Client: The target is a ketosteroid isomerase-like protein from Actinomycetes, and the binder is a 63-residue minibinder.

Target sequence: METPREVFARLSGGIGRGEWDTLGELYAPDAVVTMPFDPRRTRLRGRDEVARHFAAAAALPITLSPDNVRVHETADPEVIVAEYDYAGPDFRMANVQVLRIRDGLIVESRDYHDHAAIAAALRR

Starting design: DDADDAFIGGMTNVAAVFLFVYLRRLVREDALGKSDATPAEKAHRRAMYRKVRRHLRRIYLPQ

How does the binder sit on the target?

Consultant: Nothing here is measured in a lab: the structures and every effect come from a computer model's view of the interface. The binder's second helix lays Val14 and Phe18 against target strands bearing Tyr86 and Met93. Along that helix, Asn13 hydrogen-bonds to target Asp38, and Arg25 forms a salt bridge with target Asp90. The third helix meets the target helix carrying Ile118 and Leu122, while the first rests Phe7 on target Ala59 and Leu60.

Client: Call the best design so far the template. Which binds more tightly, the template or a candidate with Phe20Asp?

Consultant: The template does, by prediction. Phe20, on the binder's second helix, leans on target Leu122, which aspartate hardly reaches. A short, charged side chain is probably a poor partner for leucine. Binder Arg53 picks up contact with that leucine, but Arg28 loses its hydrogen bond to the backbone of target Arg124. Phe20 stays.

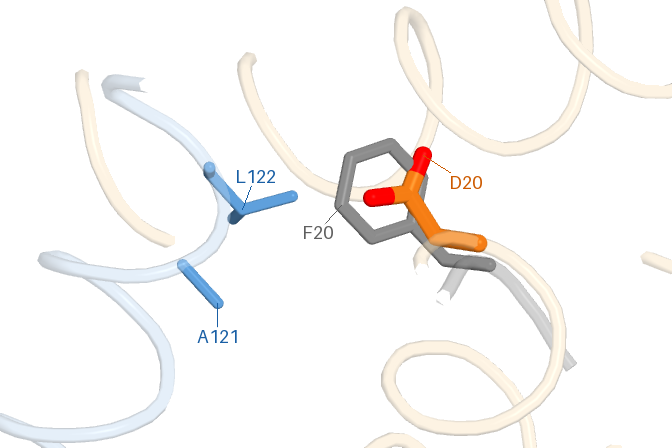
Phe20Asp beside target Ala121 and Leu122, with the old side chain gray, the new one orange and target residues blue. In every panel, a dashed line is a polar contact in that particular model; the text follows the consensus of the predictions, so the two can differ.

Client: Will the target be bound less tightly after Leu61Phe?

Consultant: No, more tightly, the model predicts. In the loop after the binder's third helix, Leu61 touches target Ala119 and Arg123. Phenylalanine keeps both and adds Leu122, so the broader ring seems to cover more of this helix's nonpolar face. This candidate becomes the template.

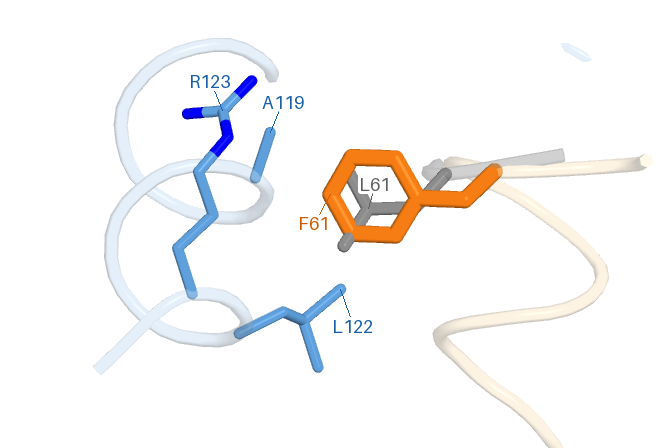
Leu61Phe with target Ala119, Leu122 and Arg123.

Client: Is it true that Leu56Val/Tyr60Arg would leave binding unaffected?

Consultant: No, predicted binding drops sharply. On the template's third helix, Leu56 meets target Leu122, while Tyr60 lies among target Pro39, His115, Ile118 and Leu122 and hydrogen-bonds to the histidine. The candidate cannot be placed reliably, so its contacts are unknown. A charge in that largely nonpolar patch could be costly, but the shorter valine may matter too. Neither substitution is kept.

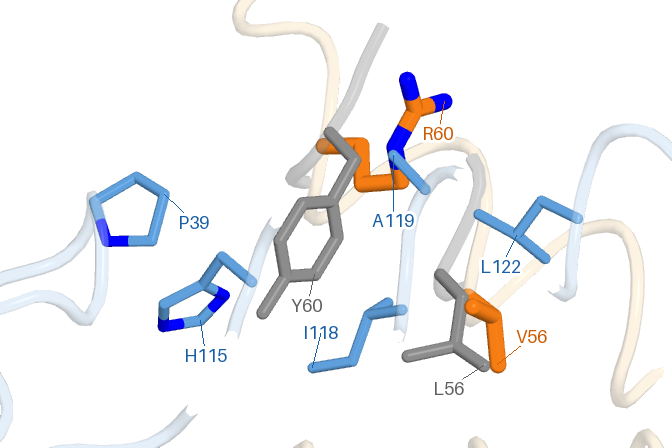
Leu56Val/Tyr60Arg with target Pro39, His115, Ile118, Ala119 and Leu122.

Client: Does Phe18Lys/Leu56Val reduce how well the binder holds on?

Consultant: Yes, the modelled hold is greatly reduced, and no dependable bound arrangement emerges. Binder Phe18 normally nestles among target residues including Ile62, Leu64, Tyr86, Phe91 and Met93, a hydrophobic setting where lysine's charge would probably be unwelcome. However, Leu56Val again shortens a partner of target Leu122 and appears in both sharp drops, so the lysine cannot be singled out. The template stands.

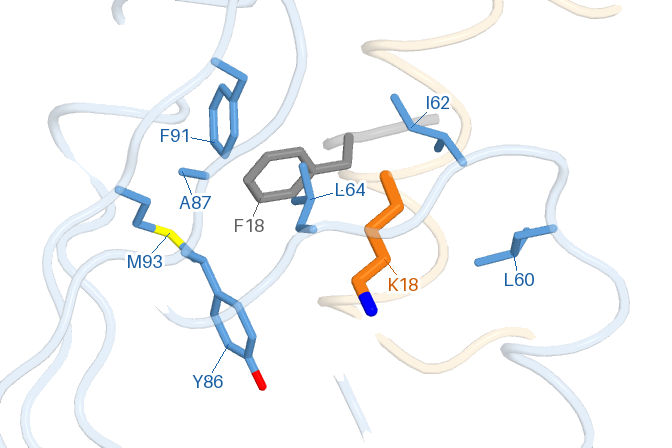
Phe18Lys with target Ile62, Leu64, Tyr86, Phe91 and Met93.

Client: Does Tyr22Ile improve affinity?

Consultant: No, computed affinity drops. Tyr22, on the binder's second helix, spans Pro61 and Ile62 in a target loop. Isoleucine retains only Ile62, and binder Arg25 stops packing against target Asp90. A flat ring likely covers this loop better than a short, branched chain, and Tyr22 stays.

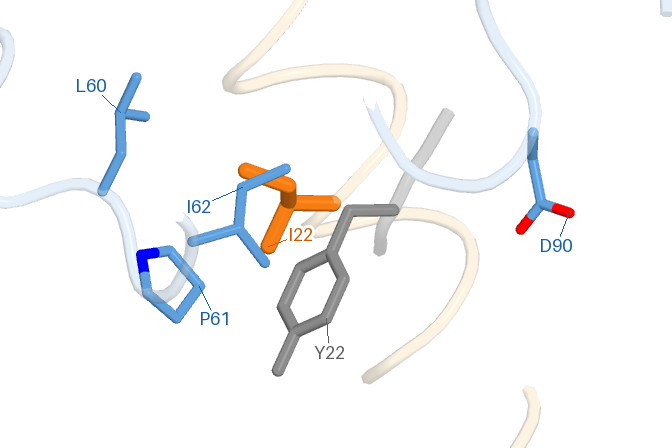
Tyr22Ile with target Leu60, Pro61, Ile62 and Asp90.

Client: What does Val17Gly do to affinity?

Consultant: It raises predicted affinity and joins the template. Val17, within the binder's second helix, presses on target Phe91 and Ile118, whereas glycine only grazes Ile118. Meanwhile binder Phe20 gains target Ala121. Glycine usually destabilizes a helix, but removing bulk here may let the neighboring side chains settle more comfortably against the target.

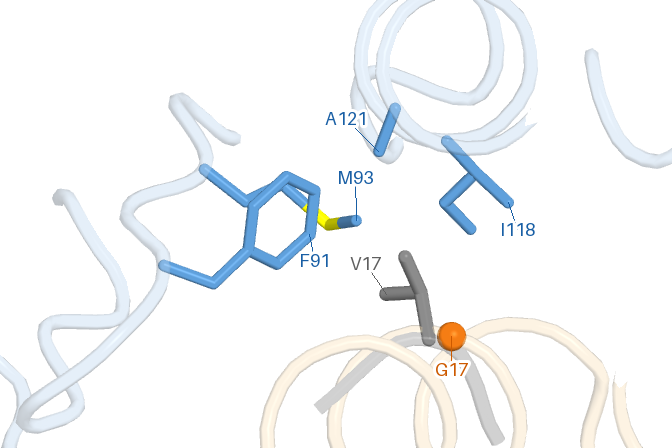
Val17Gly with target Phe91, Met93, Ile118 and Ala121.

Client: Compare Val21Arg with the template: which binds more tightly?

Consultant: The template is expected to, and it is retained. Binder Val21 sits against target Asp90 and Phe91. Arginine forms no salt bridge with that aspartate, and leaves both residues for target Ala121. Binder Val14 also loses target Tyr86 and Met93. Giving up the contact with Phe91 may be part of the cost.

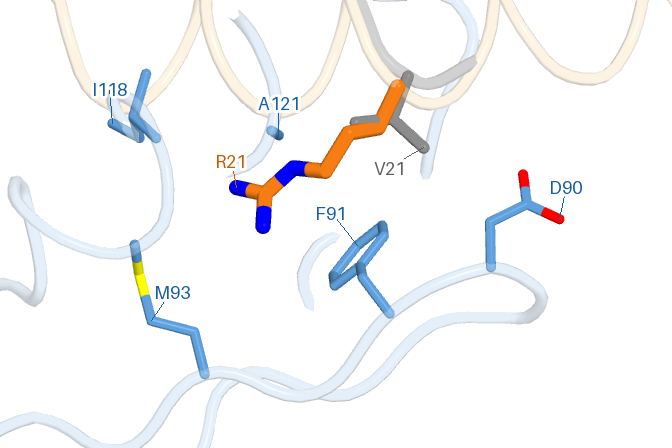
Val21Arg with target Asp90, Phe91, Met93, Ile118 and Ala121.

Client: Will the target be bound less tightly after Tyr60Val?

Consultant: Yes, less tightly in the prediction. Valine still touches target Ile118, Ala119 and Leu122, but lacks the tyrosine's reach to Pro39 and His115, including its hydrogen bond. Binder Asn13 bonds to that histidine instead, apparently without making up the difference. Nonpolar character alone seems insufficient here, and Tyr60 stays.

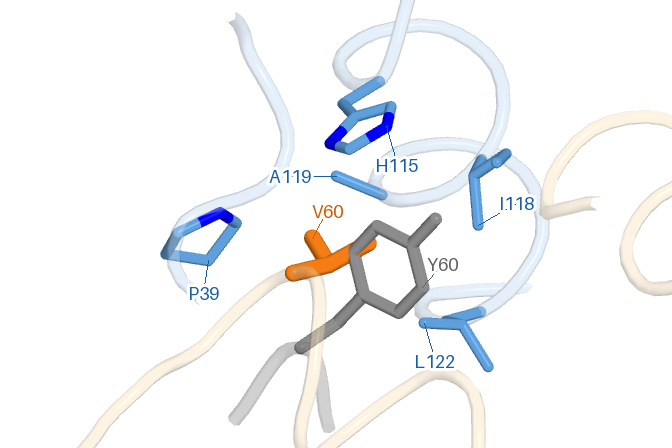
Tyr60Val with target Pro39, His115, Ile118, Ala119 and Leu122.

Client: Would Ala15Met leave binding unaffected?

Consultant: Yes, predicted binding is essentially unaffected. Ala15, on the binder's second helix, scarcely reaches target Leu60, while methionine lies against both Ala57 and Leu60. The added contact brings no clear benefit, perhaps because pinning down a flexible side chain has its own cost. The template keeps alanine.

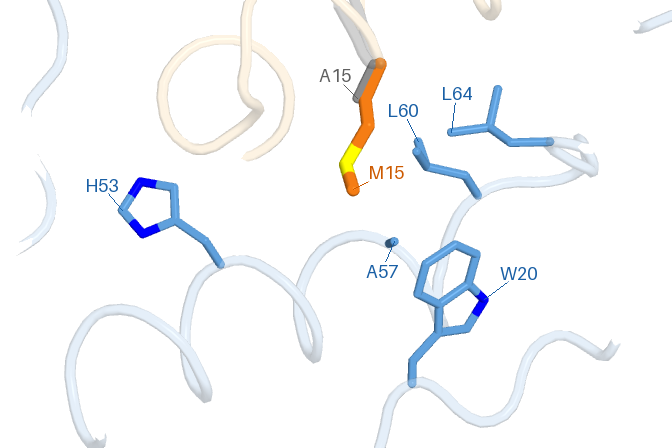
Ala15Met with target Trp20, His53, Ala57, Leu60 and Leu64.

Client: Does Val21Tyr loosen the binder's hold?

Consultant: No, the computed hold is about the same. Tyrosine leaves target Asp90 but keeps Phe91, adds Ile118 and Ala121, and hydrogen-bonds to the backbone of Ala117. Binder Val14 loses target Tyr86 and Met93, as it does with Val21Arg. Here the gains and losses may cancel, and Val21 remains.

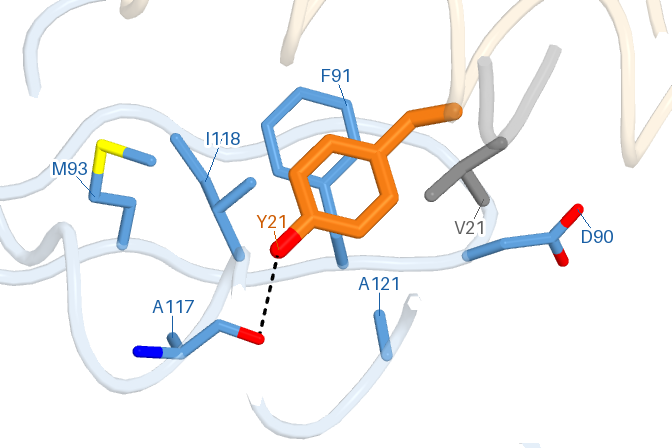
Val21Tyr with target Asp90, Phe91, Ala117, Ile118 and Ala121.

Client: Does Phe20Asn/Arg58Pro improve affinity?

Consultant: No, predicted affinity falls steeply, and the binder's placement becomes uncertain. Asparagine removes the ring that covers target Ala121 and Leu122. Binder Arg58 has no consistent target contact, but proline lacks a backbone amide hydrogen and could disrupt the third helix. Either or both could be responsible, and neither is carried forward.

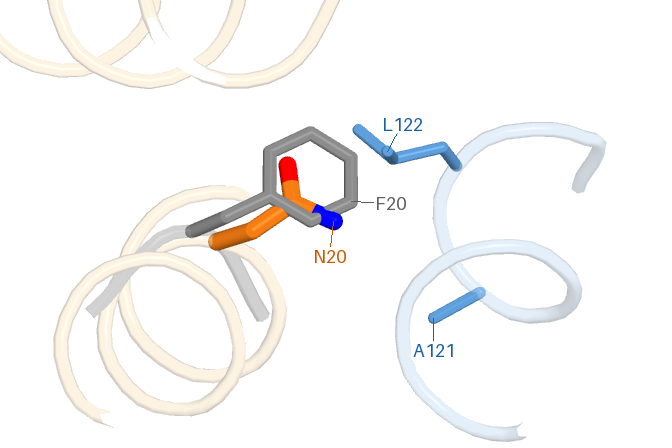
Phe20Asn, with the candidate laid onto the template's pose, beside target Ala121 and Leu122.

Client: What does Val21Asn do to affinity?

Consultant: It leaves modelled affinity about where it is. Asparagine touches target Asp90 and Phe91 just as valine does, so this position appears to accept a neutral polar group. Valine, tyrosine and asparagine all keep target Phe91, whereas arginine does not. The template is unchanged.

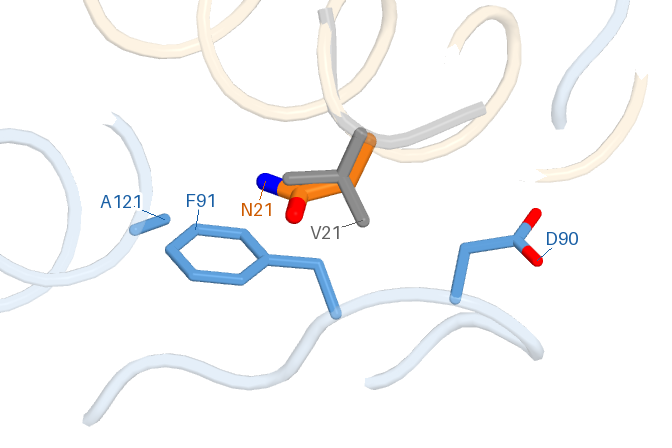
Val21Asn with target Asp90, Phe91 and Ala121.

Client: Which binds more tightly, the Gly17Ser candidate or the template?

Consultant: The template, according to the prediction. Serine restores the contacts with target Phe91 and Ile118 seen with valine, where glycine makes almost none. Since both a small polar side chain and a nonpolar one fare worse than glycine, limited room is the likeliest explanation. Gly17 stays.

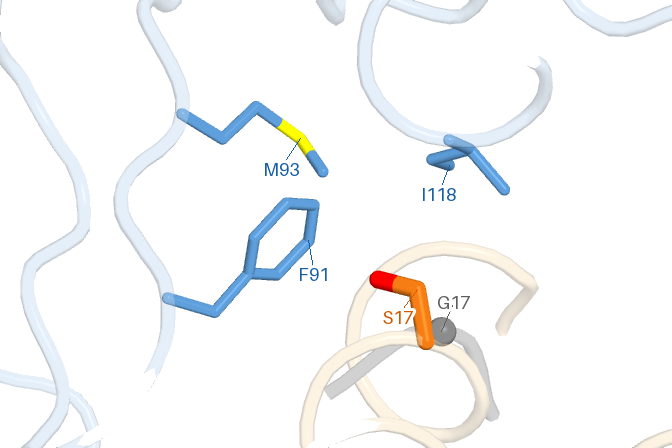
Gly17Ser with target Phe91, Met93 and Ile118.

Client: Will the target be bound less tightly after Tyr22Asn?

Consultant: Yes, weaker binding is predicted. Asparagine keeps target Pro61, reaches Pro89 and hydrogen-bonds to the backbone of Thr63, but loses Ile62. Binder Phe18 also loses that isoleucine, and binder Val21 and Arg25 no longer pack against target Asp90. Together with Tyr22Ile, this suggests that covering target Pro61 and Ile62 at once matters. Tyrosine is retained.

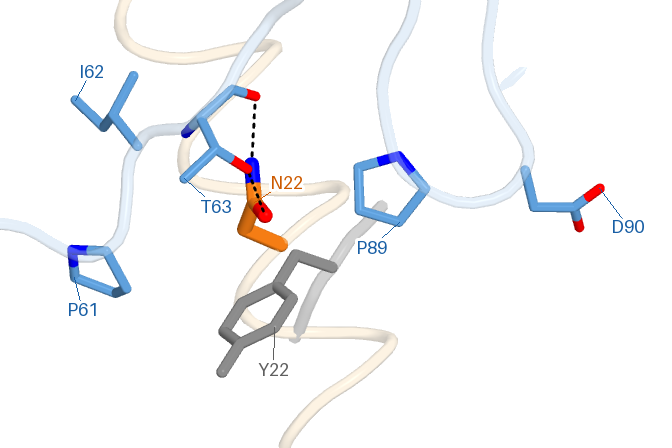
Tyr22Asn with target Pro61, Ile62, Thr63, Pro89 and Asp90.

Client: Is it true that Met11Leu/Thr12Ser would leave binding unaffected?

Consultant: No, binding is predicted to rise. Both lie in the loop before the binder's second helix. Leucine settles on target Leu60, which methionine only brushes, while serine largely gives up threonine's contact with target His53. Binder Phe7 also gains target Leu60, and Phe18 trades target Ile62 for Arg92. Better nonpolar cover of Leu60 is a plausible reason, though neither substitution is tried alone. Both enter the template.

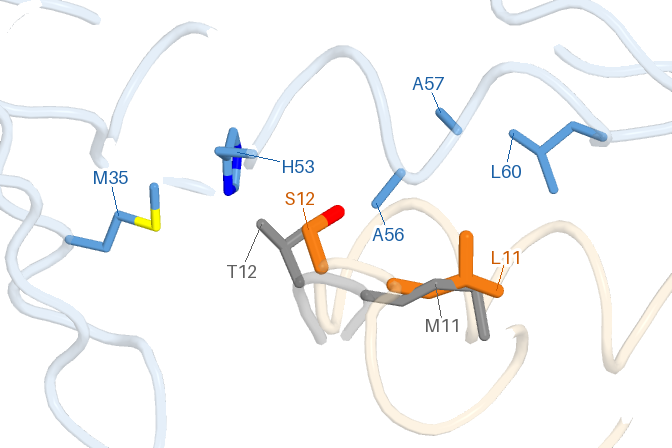
Met11Leu/Thr12Ser with target Met35, His53, Ala56, Ala57 and Leu60.

Client: Does Phe20Tyr reduce the hold on the target?

Consultant: No, the expected hold is essentially unchanged. Tyrosine keeps target Leu122 but loses Ala121, and binder Arg57 gains a hydrogen bond to that leucine's backbone. Either aromatic ring seems to provide the cover that aspartate cannot. The template keeps Phe20.

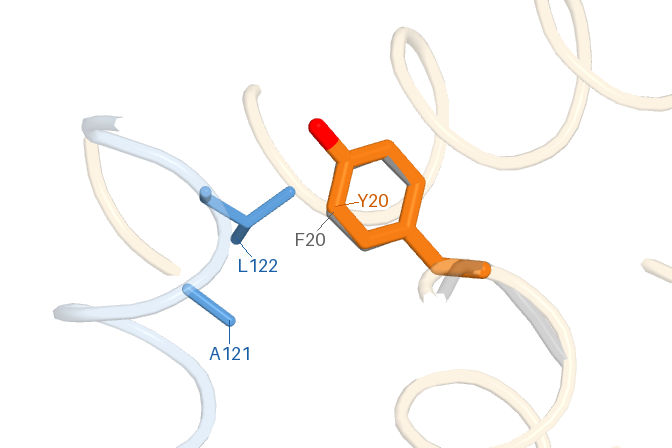
Phe20Tyr with target Ala121 and Leu122.

Client: Does Phe7Leu/Ile8Val improve affinity?

Consultant: No, computed affinity is steady. On the binder's first helix, leucine keeps the phenylalanine's contact with target Ala59 but loses Leu60. Neither isoleucine nor valine at binder position 8 engages the target consistently. Binder Leu11 and Leu19 may cover target Leu60 well enough already. The pair is not adopted.

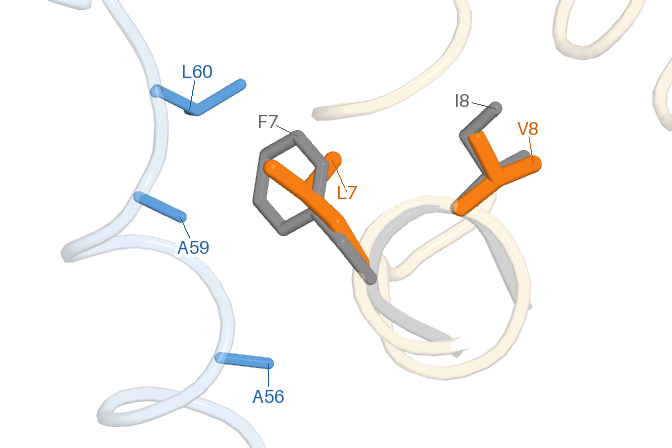
Phe7Leu/Ile8Val with target Ala56, Ala59 and Leu60.

Client: Which design comes out best overall?

Consultant: The template carrying Met11Leu/Thr12Ser/Val17Gly/Leu61Phe. Its predicted binding is far better than the starting design's, and its interface is modelled with confidence.

Final design: DDADDAFIGGLSNVAAGFLFVYLRRLVREDALGKSDATPAEKAHRRAMYRKVRRHLRRIYFPQ

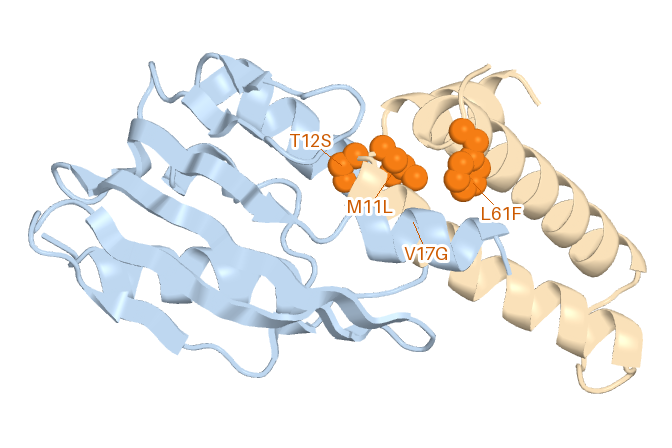
The whole final complex, with the target pale blue, the binder pale orange and side chains that differ from the start as orange spheres.

Client: What does this target want from a binder?

Consultant: The predictions favor aromatic side chains over its nonpolar patches. Against the target helix around Leu122, that means phenylalanine or tyrosine at binder position 20, phenylalanine at 61, and tyrosine at 60, which also reaches target Pro39 and His115. Binder Tyr22 suits the target loop at Pro61 and Ile62, and binder Leu11 with Ser12 is favored as a pair near target Leu60. Binder Val14 and Phe18 cover the target's strands, while Asn13 and Arg25 pair with target aspartates, although none of these is varied alone.

The predictions also favor leaving room, with glycine at binder position 17. Position 21 accepts valine, asparagine or tyrosine, and extra contact there or at 15 brings no clear gain. They disfavor aspartate at 20, arginine at 21, and the smaller replacements tried at 22 and 60. Lysine at 18, asparagine at 20, valine at 56, proline at 58 and arginine at 60 all warrant caution, though their large predicted losses come only from paired substitutions.